Designing an antibody Fv against an ABM domain protein

The target is an ABM domain-containing protein from Thermodesulfobacteriota. Its binding site is a mostly helical surface where acidic side chains and lysines lie among prolines, a glycine and other nonpolar residues.

Target sequence: MLILIAKFRTKPERRKQMMEMSRGMLEPSRGEEGCIVYEFLRDPFDPDSFTFYEKWRSRKDLDLHFEMPHFKEFEKTFPDMIDGPESVVAYEVSGESVIA

Starting Fv: VH: DVQLQESGPSLVKPSQTLSLTCSVTGDTRLVRSVSWIRKFPGNRLEYMGYVFHSGDTYYNPSLKSRISITRDTSKNQYYLDLNSVTTEDTATYYCANVALEYWGQGTLVTVSA VL: DIVLTQSPATLSVTPGNSVSLSCRASQSVKSFLHWYQQKSHESPRLLIKYAKTLESGIPSRFSGSGSGTDFTLSINSVETEDFGMYFCQQFRKLPFTFGGGTKLEIK

Here is the predicted structure of the unmutated complex.
């Protein structure tokens, strides 16, 4: 099981487009067999700071996600809309338990 | 703009290995991973498997241990090997990206004695 | 494997009339279904992505509908260039699978 955290800042003039495109990723990504969680999050104190929080069944399922048409469409314009580098980190998780 | 092209023999004898090459040209960023698909006489399509740029693979269980899909990233070439062929493997073979958006033109392979 | 059943197997139509092609999945594929056209001696041409989204460059007389297990490709006012084979394909679960096809032919 993997947790993927992708953090980036958007160019202010591309913020509306980024939000629309990122919203469009939610339903298709959540529909993938290997997707456990797929969330798009915004910093309440920085309108251009965004995070994708994702949980995947396996690394193979994550790599297949990168080959899906919805991801490839997103990838076409995403690099042009960000301000600075994206941080993408995968955490390999051995287990989880519900606390609340 | 990307092109995929299949190449290899058009005739293979039973029990031999069918070996095909998919060459990717143009904007190779659009095709980082390749799938193989075949179309039988009678218009039935079968997804055979894929290879990722990393070398990781998926094979359709219907082909079991007969199939091998590999790649050479320095040449942008992807390879299909299908072992122990029979006349039932006669088909048109296509390469495509994993999302099946970009297809080669296909190559007919006949398995006959 | 997810089985896709297309009906009818052959559909005869006079140009100018409208048609609908059916694809039924043996289990839910959600919206993970593509429609392709394939003419003789050509590779498949992607028409509709994700059950409903028209691929760039495809005429607007083509449309798709459905989700889950029941899907429809519609062609309004069929033109002579539309005759050929039509396939549905699911990409929800590996192995990806194709329907048996519908042949659209002139009446």
């Amino acid at each position: 099981m993997l947790i993927l955290i992708a953090k980036f800042r958007t160019k202010p003039e591309r913020r509306k487009q980024m939000m629309e495109m990122s919203r469009g990723m939610l339903e298709p990504s959540r529909g993938e067999e290997g997707c456990i969680v797929y969330e798009f999050l915004r910093d309440p104190f920085d309108p251009d700071s965004f995070t994708f929080y994702e949980k995947w069944r396996s690394r193979k399922d994550l790599d297949l996600h990168f080959e899906m048409p919805h991801f490839k469409e997103f990838e076409k314009t995403f690099p042009d809309m960000i301000d600075g580098p994206e941080s993408v980190v995968a955490y390999e998780v051995s287990g989880e338990s519900v606390i609340a | 703009d990307v092109q995929l092209q299949e190449s290899g023999p058009s005739l293979v004898k039973p029990s031999q290995t069918l070996s095909l090459t998919c060459s990717v040209t143009g904007d190779t960023r659009l095709v980082r991973s390749v799938s193989w698909i075949r179309k039988f006489p009678g218009n039935r399509l079968e997804y055979m498997g894929y290879v990722f740029h990393s070398g990781d693979t998926y094979y359709n269980p219907s082909l079991k241990s007969r199939i091998s899909i590999t790649r050479d990233t320095s040449k942008n070439q992807y390879y299909l090997d299908l072992n122990s062929v029979t006349t039932e493997d006669t088909a048109t073979y296509y390469c495509a990206n994993v999302a099946l958006e970009y297809w080669g033109q296909g190559t007919l392979v006949t398995v006959s004695a | 494997d997810i089985v896709l059943t297309q009906s009818p197997a052959t559909l005869s139509v006079t140009p100018g009339n409208s048609v609908s092609l059916s694809c039924r999945a043996s289990q839910s594929v959600k919206s993970f279904l593509h429609w392709y056209q394939q003419k003789s001696h050509e590779s498949p041409r992607l028409l509709i992505k994700y059950a409903k989204t028209l691929e760039s460059g495809i005429p607007s007389r083509f449309s798709g509908s459905g989700s889950g297990t029941d899907f429809t490709l519609s062609i309004n006012s069929v033109e002579t260039e539309d005759f050929g084979m039509y396939f549905c394909q699911q990409f929800r679960k590996l192995p990806f699978t194709f329907g048996g096809g519908t042949k659209l032919e002139i009446k």

Binder residues are labelled HC (heavy chain) or LC (light chain), and unlabelled residues belong to the target. Numbering is sequential along each chain. Every structure, and every gain, loss or lack of change in affinity, is a computational estimate rather than a measurement.

Initially the HC faces Lys60 through Lys72, while the LC covers Pro28 through Glu33 and Met68 through His70. Each step is made from the best design so far and compared with it.

1. With valine in place of LC Tyr50 and aspartate in place of LC Phe96, predicted affinity is much lower. The tyrosine, in CDR-L2, packs against Pro69 and His70 and hydrogen-bonds to His70, including its backbone. Valine keeps only the Pro69 contact, and aspartate loses a faint touch on Met68. Either mutation could contribute.

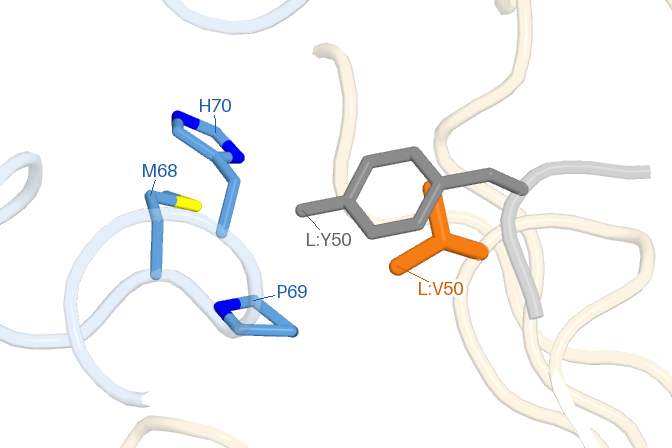
Valine in place of LC Tyr50 near Met68, Pro69 and His70, with the old side chain gray, the new one orange and target residues blue. Each close-up shows one of several predicted models, with close polar atoms joined by dashes; the text counts only contacts that most of the models share.

2. Proline in place of HC Asp56, with arginine in place of LC Tyr50, is predicted to be strongly deleterious. The aspartate only grazes Lys60, whereas the tyrosine holds Pro69 and His70. The mutant cannot be placed reliably on the target, so its contacts offer no explanation.

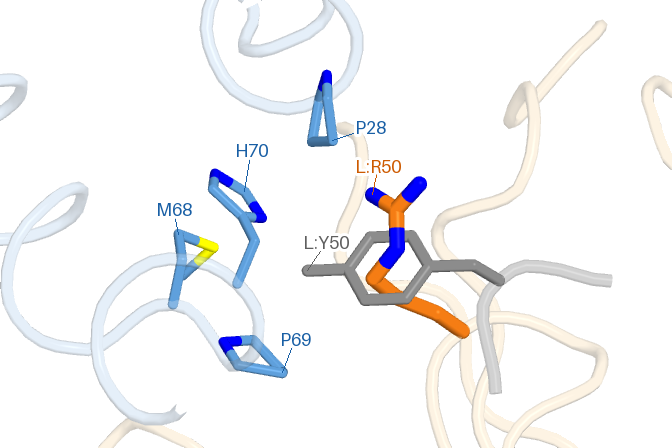
Arginine in place of LC Tyr50, with Pro28, Met68, Pro69 and His70.

3. Leucine in place of HC Phe52 and lysine in place of LC Arg92 give higher predicted affinity. In CDR-H2, leucine stays against Asp63 and Leu64 but releases Glu67, which gains a salt bridge with HC Arg32. In CDR-L3, lysine preserves the hydrogen bond to the Gly31 backbone and forms a salt bridge with Glu33. Better charge pairing may explain the gain, and both mutations are carried forward.

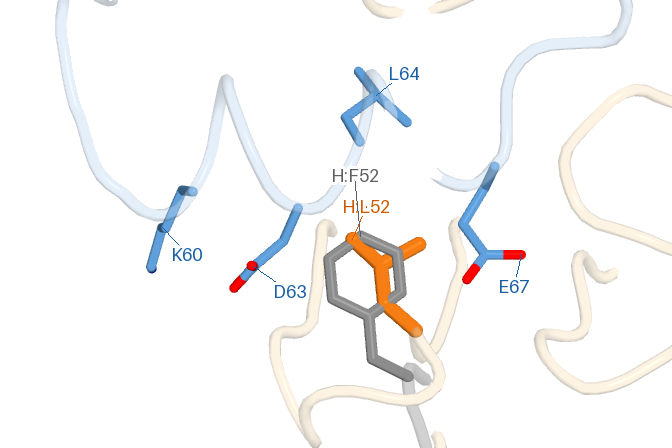
Leucine in place of HC Phe52, with Lys60, Asp63, Leu64 and Glu67.

4. Isoleucine in place of HC Leu52 and aspartate in place of HC Ser54 are together predicted to be neutral. Isoleucine loses Leu64, and aspartate trades a hydrogen bond to Asp63 for a nearby like charge. New packing of LC Leu94 on Leu64 may compensate. Neither mutation is kept.

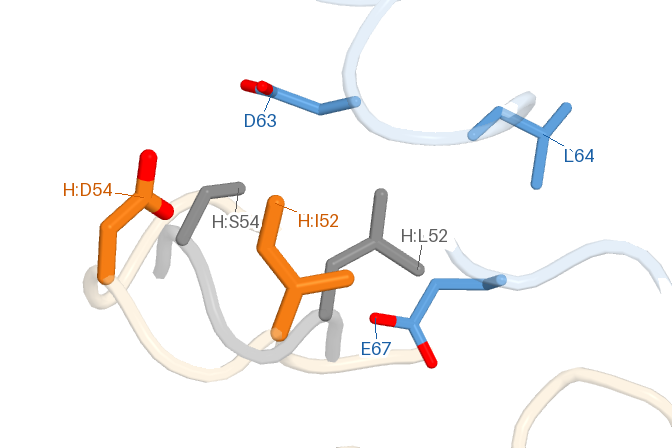
Isoleucine in place of HC Leu52 and aspartate in place of HC Ser54, with Asp63, Leu64 and Glu67.

5. Predicted affinity is lower with asparagine in place of HC Leu52. Firm packing on Asp63 and Leu64 gives way to glancing contact with Lys60 and Asp63, and HC Arg32 loses its salt bridge to Glu67. A polar amide is probably a poor partner for Leu64.

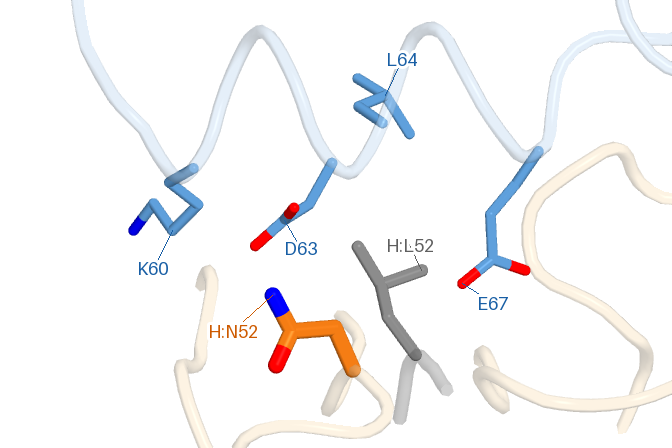
Asparagine in place of HC Leu52, with Lys60, Asp63, Leu64 and Glu67.

6. Aspartate in place of LC Tyr50 is predicted to be highly deleterious. The short acid hardly reaches Pro69 or His70, and the hydrogen bonds to His70 vanish. Because this mutation comes alone, it shows the tyrosine's value more directly than the earlier pairs do.

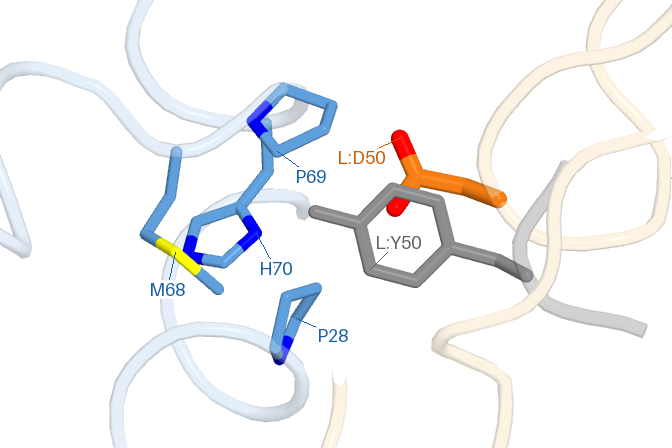
Aspartate in place of LC Tyr50, with Pro28, Met68, Pro69 and His70.

7. With tryptophan in place of LC Phe32, in CDR-L1, predicted affinity is lower. The larger ring still covers Pro28 and Gly31 but exchanges Glu32 for Glu27. HC contacts with Phe66 and Lys72 also disappear, suggesting that the extra bulk shifts the whole Fv.

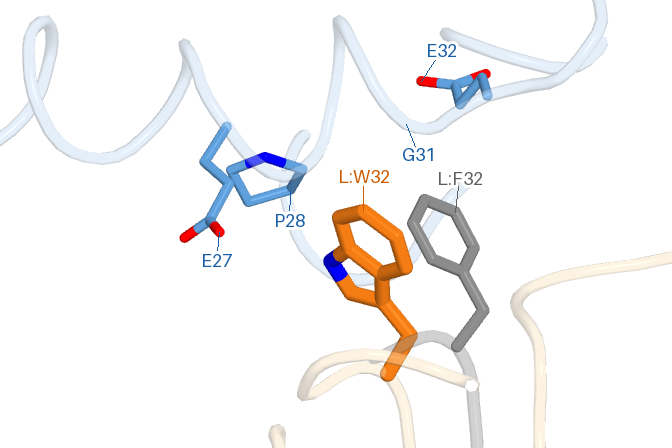
Tryptophan in place of LC Phe32, with Glu27, Pro28, Gly31 and Glu32.

8. Alanine in place of HC Ser33 and asparagine in place of HC Thr57 leave predicted affinity about the same. Alanine packs on Glu67 without serine's hydrogen bond, while the asparagine makes a backbone hydrogen bond with Lys60, which threonine only brushed. These changes may cancel, and the best design so far stands.

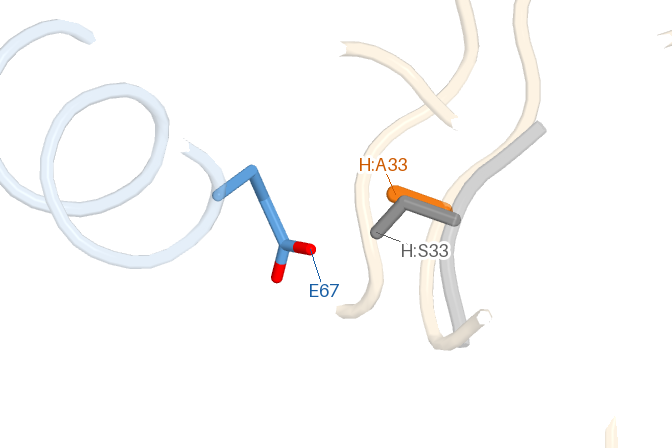
Alanine in place of HC Ser33, beside Glu67.

9. Phenylalanine in place of HC Glu101, with histidine in place of LC Lys92, is predicted to be deleterious. The CDR-H3 glutamate had little contact, and the ring now lies against Pro69, Lys72 and Glu73. Histidine keeps the Gly31 hydrogen bond but loses the Glu33 salt bridge. Added packing apparently fails to repay the lost polar contacts.

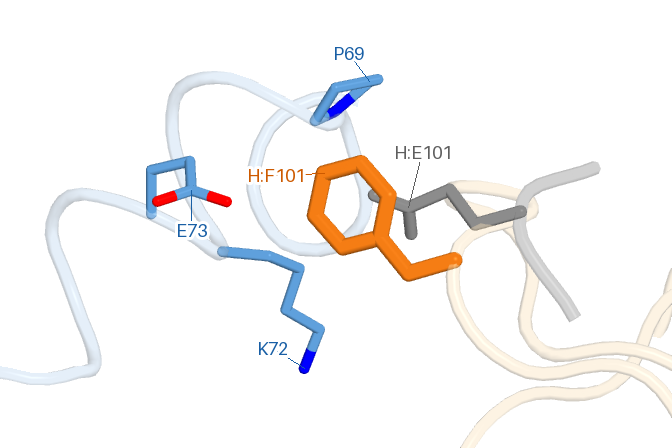
Phenylalanine in place of HC Glu101, with Pro69, Lys72 and Glu73.

10. Predicted affinity is lower with phenylalanine in place of HC Ser54 and isoleucine in place of LC Phe32. The new ring only skims Arg59 and Asp63, forfeiting serine's hydrogen bond to Asp63. Isoleucine retains Gly31 but not Pro28 or Glu32. Both positions lose contact, so the cost cannot be assigned to one.

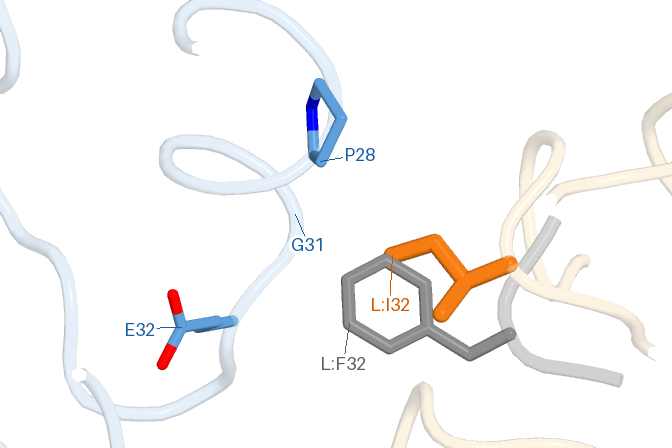
Isoleucine in place of LC Phe32, with Pro28, Gly31 and Glu32.

11. Leucine in place of HC Arg32 and tyrosine in place of LC Phe91 are predicted to be deleterious as a pair. The CDR-H1 arginine forms salt bridges with Glu67 and Glu75 and hydrogen-bonds to the Phe66 backbone, whereas leucine makes no lasting contact. The new tyrosine adds Pro69 to its packing on Met68, but LC Tyr50 loses its hold on Pro69 and His70. Either loss could matter.

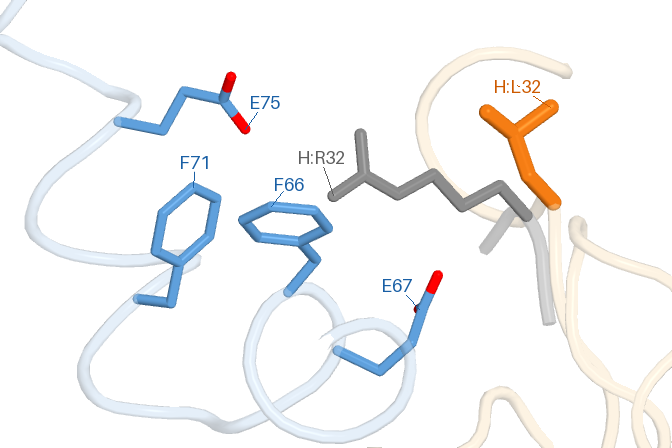
Leucine in place of HC Arg32, with Phe66, Glu67, Phe71 and Glu75.

12. Leucine in place of LC Lys30 is predicted to be beneficial. The CDR-L1 lysine scarcely meets Arg30 and Gly31, while leucine settles against Gly31. Glycine leaves its backbone exposed, so nonpolar cover plausibly helps, as may removing a positive charge near Arg30. The mutation joins the best design so far.

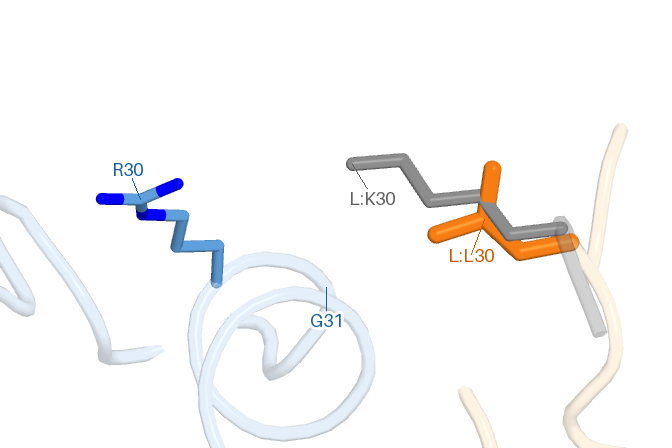
Leucine in place of LC Lys30, with Arg30 and Gly31.

13. With methionine in place of LC Phe32, predicted affinity is lower. Methionine keeps Pro28 and Gly31 but gives up Glu32 and Met68, and LC Leu30 slips off Gly31. Together with the tryptophan and isoleucine results, this suggests that the patch suits a flat ring of phenylalanine's size.

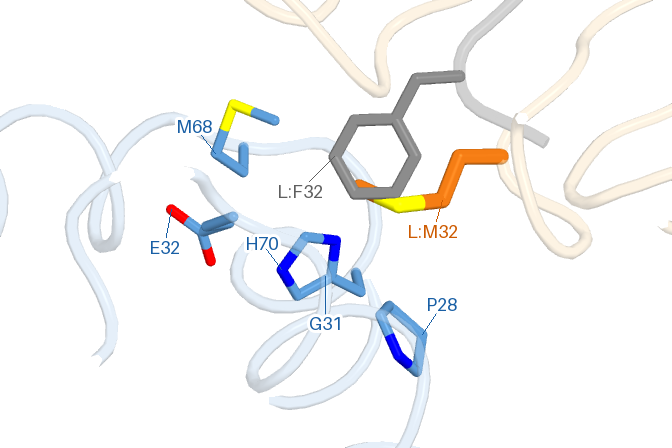
Methionine in place of LC Phe32, with Pro28, Gly31, Glu32, Met68 and His70.

14. Tyrosine in place of HC His53 and tryptophan in place of LC Phe96 give higher predicted affinity. Histidine only grazed Glu67, while tyrosine packs on Asp63 and Glu67 and hydrogen-bonds to Asp63. Tryptophan reaches Leu64 from a CDR-L3 position that had no stable contact. The longer reach of both probably outweighs HC Arg32's lost links to Phe66 and Glu75, and both are carried forward.

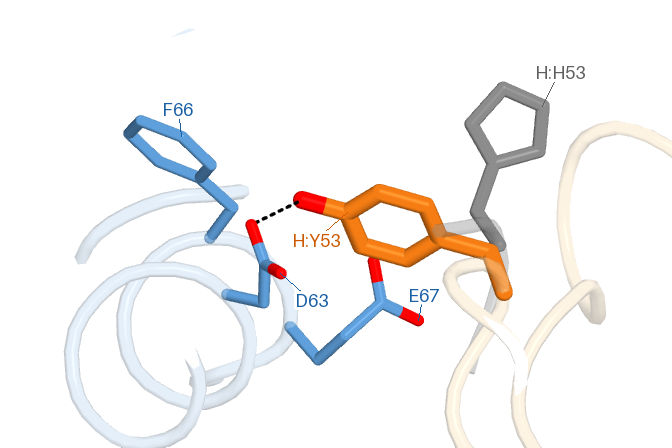
Tyrosine in place of HC His53, with Asp63, Phe66 and Glu67.

15. Tryptophan in place of LC Tyr50 is predicted to be deleterious. It packs on Pro28, abandoning Pro69 and the hydrogen bonds to His70. Aromatic character alone seems insufficient here, and tyrosine's shape and hydroxyl probably both count.

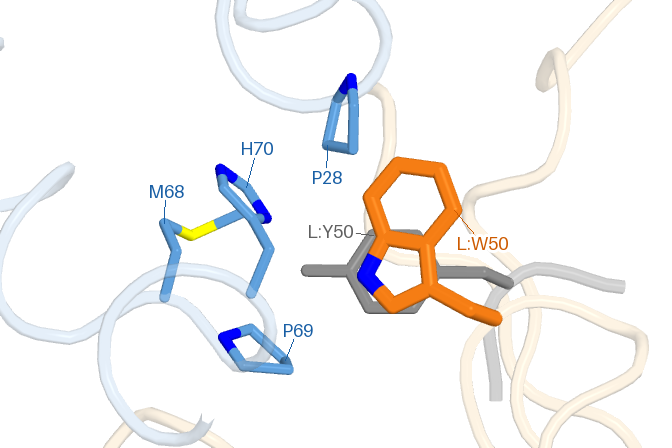
Tryptophan in place of LC Tyr50, with Pro28, Met68, Pro69 and His70.

16. Predicted affinity is far lower with leucine in place of HC Ser33 and valine in place of HC Ser54. Leucine packs on Glu67 without a hydrogen bond, valine stays as marginal to Asp63 as serine was, and HC Tyr53 loses its hold on Asp63. Since the design with alanine at HC position 33 tolerated losing that Glu67 bond, crowding by either larger side chain is a likelier cause.

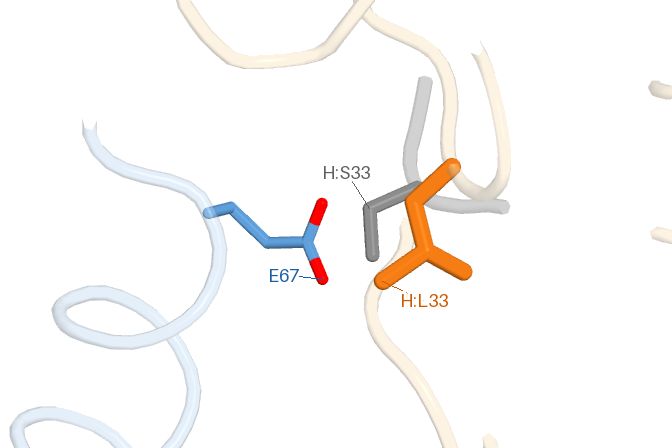
Leucine in place of HC Ser33, beside Glu67.

The best design overall comes from step 14 and carries HC Leu52, HC Tyr53, LC Leu30, LC Lys92 and LC Trp96. Its predicted affinity is much higher than the starting design's, and its interface is modelled with confidence.

Final Fv: VH: DVQLQESGPSLVKPSQTLSLTCSVTGDTRLVRSVSWIRKFPGNRLEYMGYVLYSGDTYYNPSLKSRISITRDTSKNQYYLDLNSVTTEDTATYYCANVALEYWGQGTLVTVSA VL: DIVLTQSPATLSVTPGNSVSLSCRASQSVLSFLHWYQQKSHESPRLLIKYAKTLESGIPSRFSGSGSGTDFTLSINSVETEDFGMYFCQQFKKLPWTFGGGTKLEIK

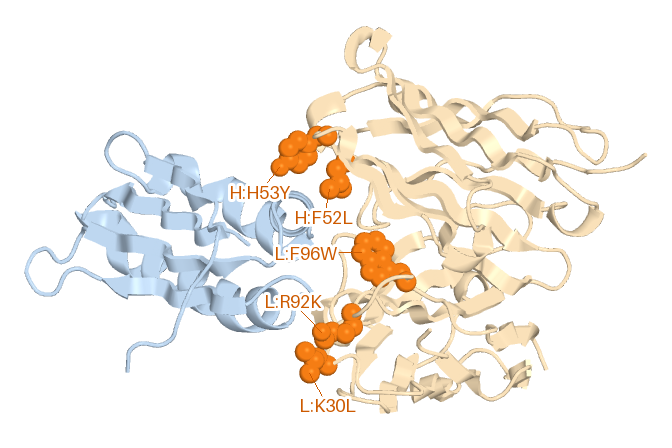
The final complex, with the target pale blue, the binder pale orange and side chains that differ from the start as orange spheres.

The predictions favor tyrosine at LC position 50 against Pro69 and His70, and phenylalanine at LC position 32 over Pro28, Gly31 and Glu32, with LC Leu30 also covering Gly31. Leu64 appears to suit nonpolar partners such as HC Leu52 and LC Trp96. Asp63 and Glu67 appear to want hydrogen-bond donors and positive charge, supplied by HC Tyr53 and HC Arg32. LC Lys92 is favored beside Gly31 and Glu33, although its salt bridge is absent from the final model. The latter assignments, apart from a nonpolar residue at HC position 52, rest on paired mutations and are less certain.

The predictions argue against replacing LC Tyr50 or LC Phe32, even with a larger ring, and against a polar residue at HC position 52. More tentatively, they disfavor bulky nonpolar side chains at HC positions 33 and 54, and giving up charged partners for the target's glutamates.